# Antibody Fv variants against U-scoloptoxin(16)-Sm1a

The target is U-scoloptoxin(16)-Sm1a from Scolopendra morsitans.

Target sequence: VEAGGRKHKHQEVCIGSDGKGHQLNQFWYDNGNCRRFYCYKDEDGLVIEQTTNCELAVAENDCRIKPGKAGRYPDCCPSVECPQESKAS

Starting Fv, numbered sequentially along its heavy (HC) and light (LC) chains: VH: EVQLVESGGGLVQPGGSLRLSCAASGFPFRHYFMNWVRQAPGKGLEWVGQIAAKDLGYTTHYAESVKGRFTISRDDSKNSLYLQMNSLKTEDTAVYYCARLENAPGSEIQYWGQGTTVTVSS VL: DIVMTQTPLSLSVTPGQPASISCKSSQSLLAVDGINYLNWVLQKPGQSPQRLIYEASNRASGVPDRFSGSGSGTDFTLKISRVEAEDVGVYYCMQSYNPFTFGQGTKLEIK

The two are predicted to dock like this:
Amino acid sequence: VEAGGRKHKHQEVCIGSDGKGHQLNQFWYDNGNCRRFYCYKDEDGLVIEQTTNCELAVAENDCRIKPGKAGRYPDCCPSVECPQESKAS
Amino acid sequence: EVQLVESGGGLVQPGGSLRLSCAASGFPFRHYFMNWVRQAPGKGLEWVGQIAAKDLGYTTHYAESVKGRFTISRDDSKNSLYLQMNSLKTEDTAVYYCARLENAPGSEIQYWGQGTTVTVSS
Amino acid sequence: DIVMTQTPLSLSVTPGQPASISCKSSQSLLAVDGINYLNWVLQKPGQSPQRLIYEASNRASGVPDRFSGSGSGTDFTLKISRVEAEDVGVYYCMQSYNPFTFGQGTKLEIK
């Protein structure tokens, strides 16, 4: 059965990978994979779901990988800790 | 602990310019949208504008009252947020707050600085 | 811009008595996820603002249960069941639907 007339009702929302609707200008999170999502409208009026992943952490030399904290992006992202450096920005 | 510290406020004549700074610490600043909010003497809070994080291209949005005169920028390497104010008017006189505000389900915490005072007067 | 309108703009309350503040928005704050993006923020004298209520009715951590928020869509209410001296300050409703705007504020004083 063809459904007409109602398809454009959801053009102003993102349908996330979680199967749920999300409003423009809203964040939501996948804490299991430490990802952040954001719903916005681009210059052409297209509604876009931006997915942001943690940066790749690679430990070389005397550095080590520090695991992320419990919680949501970005706190759950791993980081690289090196000798003689107290904090990364 | 999260800290936001504003600076650069002062006295300026109408039509002048001033640049405010906000130093952030205690959180990974580069990943967060950041906001400016102001409060005129004896008046309420007014949102000034917002700058997105790098993953969203540092896009900016402004309240209509400041659009075209104010510019928000950031330097993630210095954990710093800036507000460039041009063509200042007496109604821009206010305490200016740097704020980390979020629009997400379950987000209950906001962080505000202590503010820096801008006075626009002849 | 979404306009937020508060009433009253000033309250003078005897300690132990209730207080109620109304906030109306120029458009619905009820998002597709079923959440009302309406916040209540308190600015105590000489302090930076702090959030009391998020999502219309949820108390932030550390906020006493004498504070309650209610409402949906365009009409919202903050209630204080028993006002205490420490509750003095200016109360703002704030929409976080797109992106942020504040009501005019309601000054609460003890008489």

All structures and effects on binding are computed, so they are plausible estimates rather than measurements.

## Heavy-chain loops and CDR-L1

Variant 1 combines HC Y to H at position 32, HC N to E at position 103 and LC A to S at position 31. In the starting design, the first reference, HC Y32 rests on target P74, HC N103 hydrogen-bonds to the backbone of target N25 and F27, and LC A31 meets target Q23. Predicted affinity is about the same, and the mutations are dropped. All three new residues only graze the target, but new contacts from HC D55 to target Q50 and HC A104 to target Y29 may compensate.

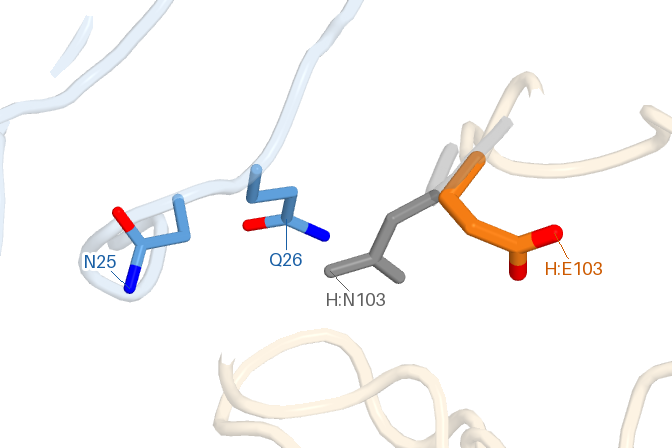
HC N to E at position 103 near target N25 and Q26, with the old side chain gray, the new one orange and target residues blue. Dashes in these pictures mark polar contacts in a single prediction; the discussion ignores those that don't recur across predictions.

Variant 2 changes HC P to T at position 28, F to N at position 33 and I to D at position 109. HC P28 touches target P74, HC F33 lies against target F27 and Y38, and HC I109 has no stable contact. Predicted affinity is far lower. No reliable binding geometry emerges. Losing the ring between two target aromatics is a plausible cause, although the mutations cannot be separated.

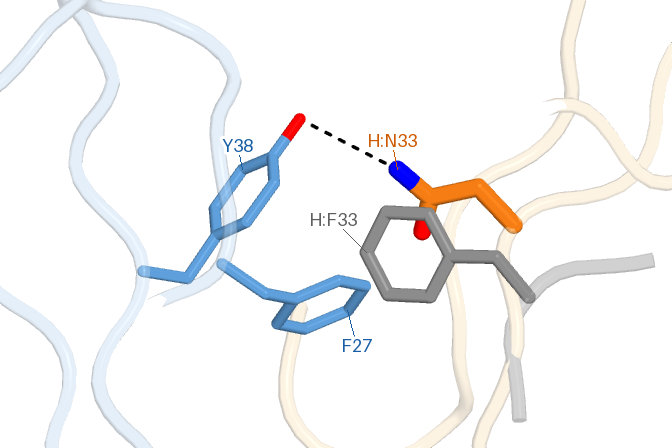
HC F to N at position 33, with target F27 and Y38.

Variant 3 changes LC Y to W at position 37, where the tyrosine both hydrogen-bonds to and rests against target Q26. The mutation is predicted to be harmless but brings no gain, so the reference stands. Tryptophan keeps the packing without the hydrogen bond, suggesting that this bond is dispensable or offset by new contacts, such as LC Q27 with target H8.

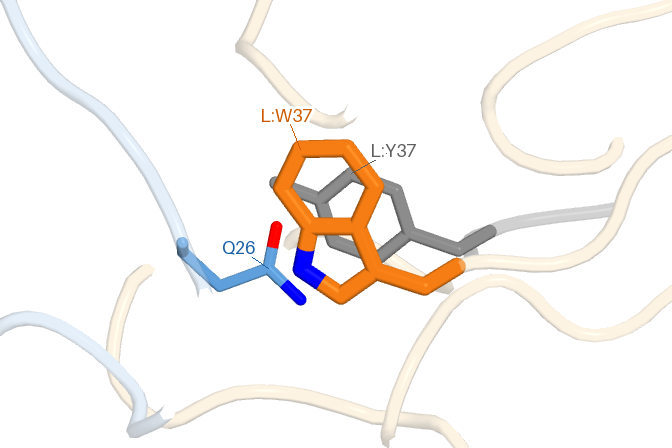
LC Y to W at position 37, with target Q26.

Variant 4 changes HC I to R at position 109, a site with no lasting target contact. Predicted affinity is essentially unchanged, and isoleucine stays. Arginine finds no partner either, which probably explains why its charge is tolerated.

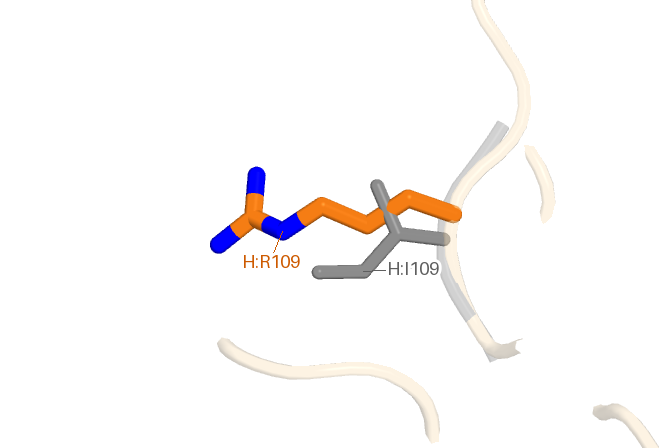
HC I to R at position 109, with no target residue close enough to show.

Variant 5 pairs HC D to E at position 55 with HC S to E at position 107. HC D55 forms a salt bridge with target R36 and a hydrogen bond with target T52, while HC S107 hydrogen-bonds to target R72. The pair is predicted to be harmful. HC E55 keeps both partners, and HC E108 takes over target R72 as HC E107 disengages. However, HC N103 and HC A104 lose contacts with target F27, so either longer side chain may displace the loops.

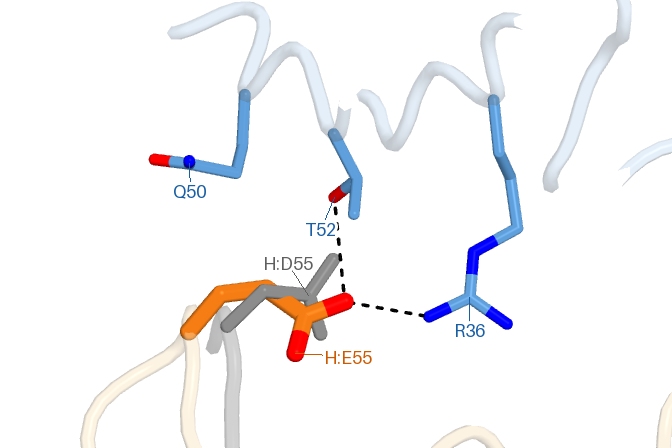
HC D to E at position 55, with target R36, Q50 and T52.

## CDR-H1 and CDR-H2 around target R36 and Y38

Variant 6 combines HC H to F at position 31 with LC Y to W at position 37. HC H31 lies against target Y73 and P74 and hydrogen-bonds to that tyrosine, while LC Y37 engages target Q26. Predicted affinity is higher, and this variant becomes the reference. HC F31 gives up the bond to target Y73, keeps a backbone hydrogen bond to target R36 and extends its packing to target E55. Because the LC mutation alone is neutral, the larger nonpolar ring at HC position 31 probably supplies the gain.

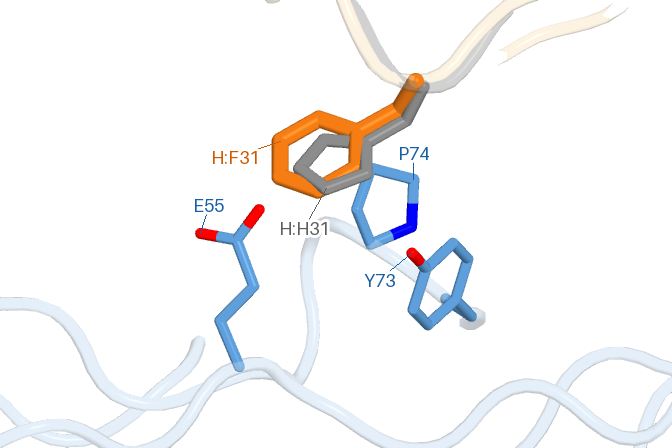
HC H to F at position 31, with target E55, Y73 and P74.

Variant 7 changes HC A to K at position 52, where alanine makes no persistent contact. Predicted affinity hardly moves, and the mutation is not retained. Lysine reaches target Y38, but HC N103 loses its backbone hydrogen bond with target F27, and the two effects may cancel.

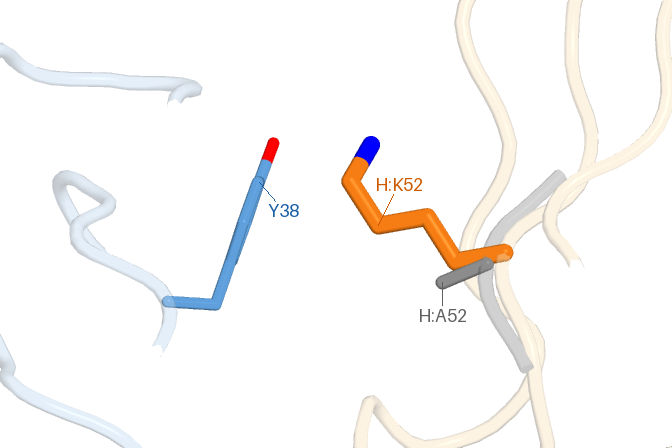
HC A to K at position 52, with target Y38.

Variant 8 changes HC F to H at position 31 and HC D to E at position 55. The phenylalanine covers target E55, Y73 and P74, and the aspartate holds target R36 and T52. Together the mutations are predicted to be very harmful. Histidine resumes its original contacts and glutamate keeps those of aspartate, while LC V32 leaves target G21 and H22. Removing the phenylalanine probably accounts for part of the loss. Glutamate, shared with variant 5, may also be too long for this site.

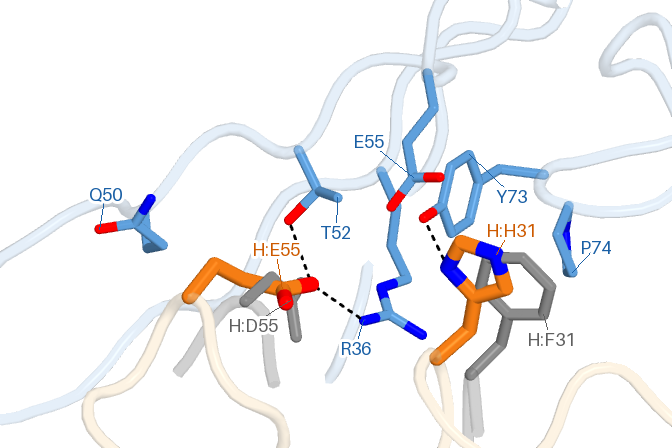
HC F to H at position 31 and D to E at position 55, with target R36, Q50, T52, E55, Y73 and P74.

## The CDR3 loops and surrounding contacts

Variant 9 changes LC P to F at position 99, where proline has no stable target partner. This mutation is predicted to be helpful and enters the reference. The ring settles against target N25 with no other change in contacts, so it likely adds buried surface at little cost.

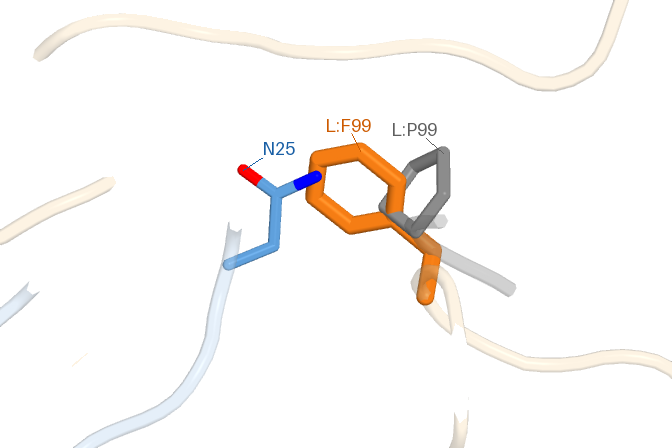
LC P to F at position 99, with target N25.

Variant 10 repeats HC A to K at position 52 in the new reference, where alanine still lacks a steady contact. Predicted affinity is again similar, and alanine stays. Lysine meets target Y38 and HC E102 engages target F27 and Y29, but HC N103 and HC S107 lose hydrogen bonds. The exchange appears roughly even.

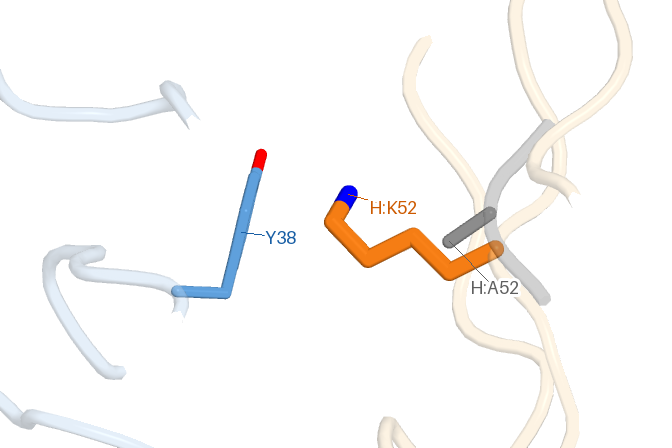
HC A to K at position 52, beside target Y38.

Variant 11 changes HC P to S at position 28, S to D at position 107 and I to R at position 109. HC P28 now only brushes target P74 and D75, HC S107 hydrogen-bonds to target R72, and HC I109 has no regular partner. Predicted affinity is slightly higher, and all three mutations carry forward. None of the new residues contacts the target consistently, but HC E108 now lies against target R72 and forms a salt bridge with it. This indirect effect may explain the small gain, which cannot be assigned to one mutation.

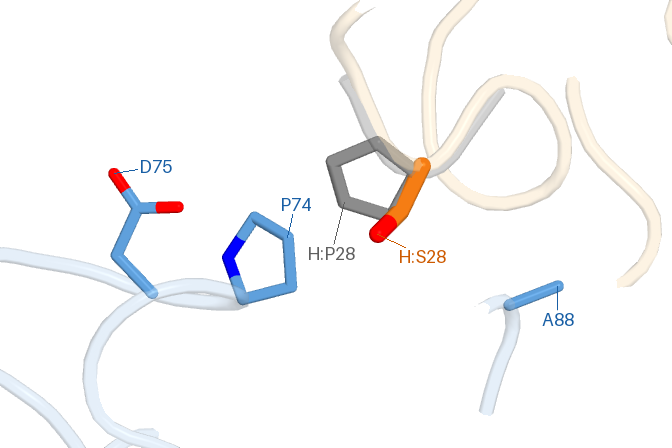
HC P to S at position 28, with target P74, D75 and A88.

## Contacts around target Y40, Y73 and N25

Variant 12 pairs HC L to T at position 56 with LC D to L at position 33. HC L56 sits against target Y38, Y40 and Q50, whereas LC D33 just reaches target G21. Predicted affinity is much lower. HC T56 keeps both tyrosines but loses target Q50, LC L33 meets target K20, and some contacts with target R72 disappear. The shorter, polar threonine may cover the aromatic patch poorly, though removing an acid near target K20 could also contribute.

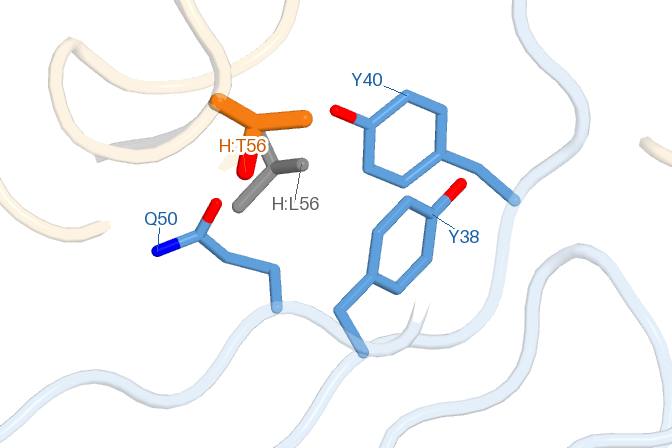
HC L to T at position 56, with target Y38, Y40 and Q50.

Variant 13 combines HC F to N at position 31, HC N to D at position 103 and LC F to L at position 99. The old residues contact, respectively, the target patch of E55, Y73 and P74, the backbone of target F27, and target N25. The set is predicted to be strongly harmful. HC N31 hydrogen-bonds to target Y73 but loses target E55, while the other two keep their partners. Target R72 trades HC P105 and HC E108 for HC E102. Shrinking two aromatic side chains is a likely cause, but the added charge may matter too.

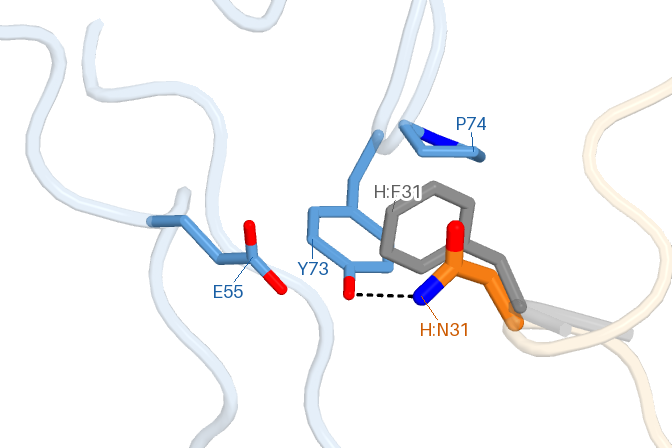
HC F to N at position 31, with target E55, Y73 and P74.

Variant 14 changes LC D to N at position 33, A to D at position 60 and F to Y at position 99. LC D33 skims target G21, LC A60 has no stable contact, and LC F99 rests on target N25. Predicted affinity is lower. LC Y99 adds a hydrogen bond to target N25, LC N33 remains marginal and LC D60 finds no partner. Some packing on target H22 and R72 is lost while other contacts form, so the contacts offer no clear explanation.

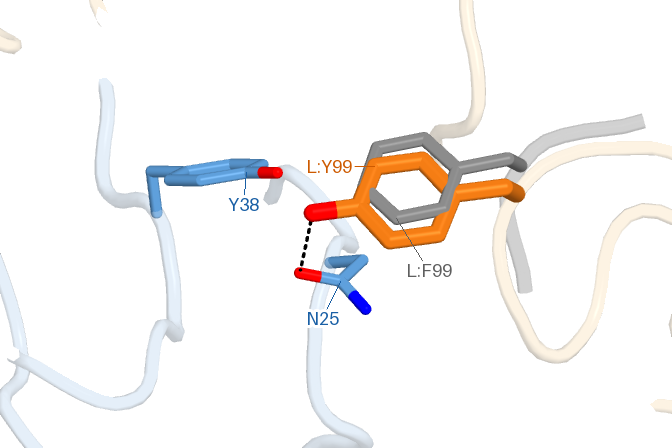
LC F to Y at position 99, with target N25 and Y38.

## The whole interface

The best design is variant 11, with far higher predicted affinity than the start. It carries HC S28, F31, D107 and R109, and LC W37 and F99.

Final sequence: VH: EVQLVESGGGLVQPGGSLRLSCAASGFSFRFYFMNWVRQAPGKGLEWVGQIAAKDLGYTTHYAESVKGRFTISRDDSKNSLYLQMNSLKTEDTAVYYCARLENAPGDERQYWGQGTTVTVSS VL: DIVMTQTPLSLSVTPGQPASISCKSSQSLLAVDGINWLNWVLQKPGQSPQRLIYEASNRASGVPDRFSGSGSGTDFTLKISRVEAEDVGVYYCMQSYNFFTFGQGTKLEIK

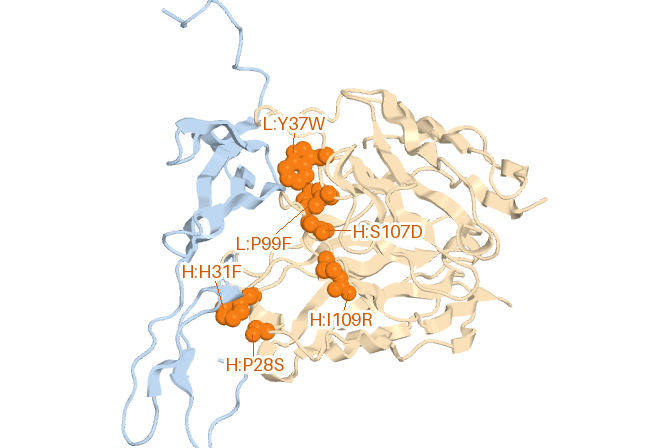
The final complex, with the target pale blue, the binder pale orange and side chains that differ from the start as orange spheres.

The predictions favor phenylalanine at HC position 31, against target E55, Y73 and P74, and at LC position 99, against target N25. On evidence from combined mutations, they also favor keeping HC F33 and HC L56 as nonpolar cover for target F27, Y38 and Y40. Either tyrosine or tryptophan suits LC position 37.

Around this packing, the preferred model pairs HC R30 with target E55, HC D55 with target R36 and HC E108 with target R72, while HC N103 bonds to the backbone of target F27. The predictions argue against smaller polar residues at HC positions 31, 33 and 56 and against glutamate at HC position 55, although each appears only alongside other mutations. At HC position 31 and LC position 99, nonpolar aromatic coverage seems more valuable than an extra hydrogen bond.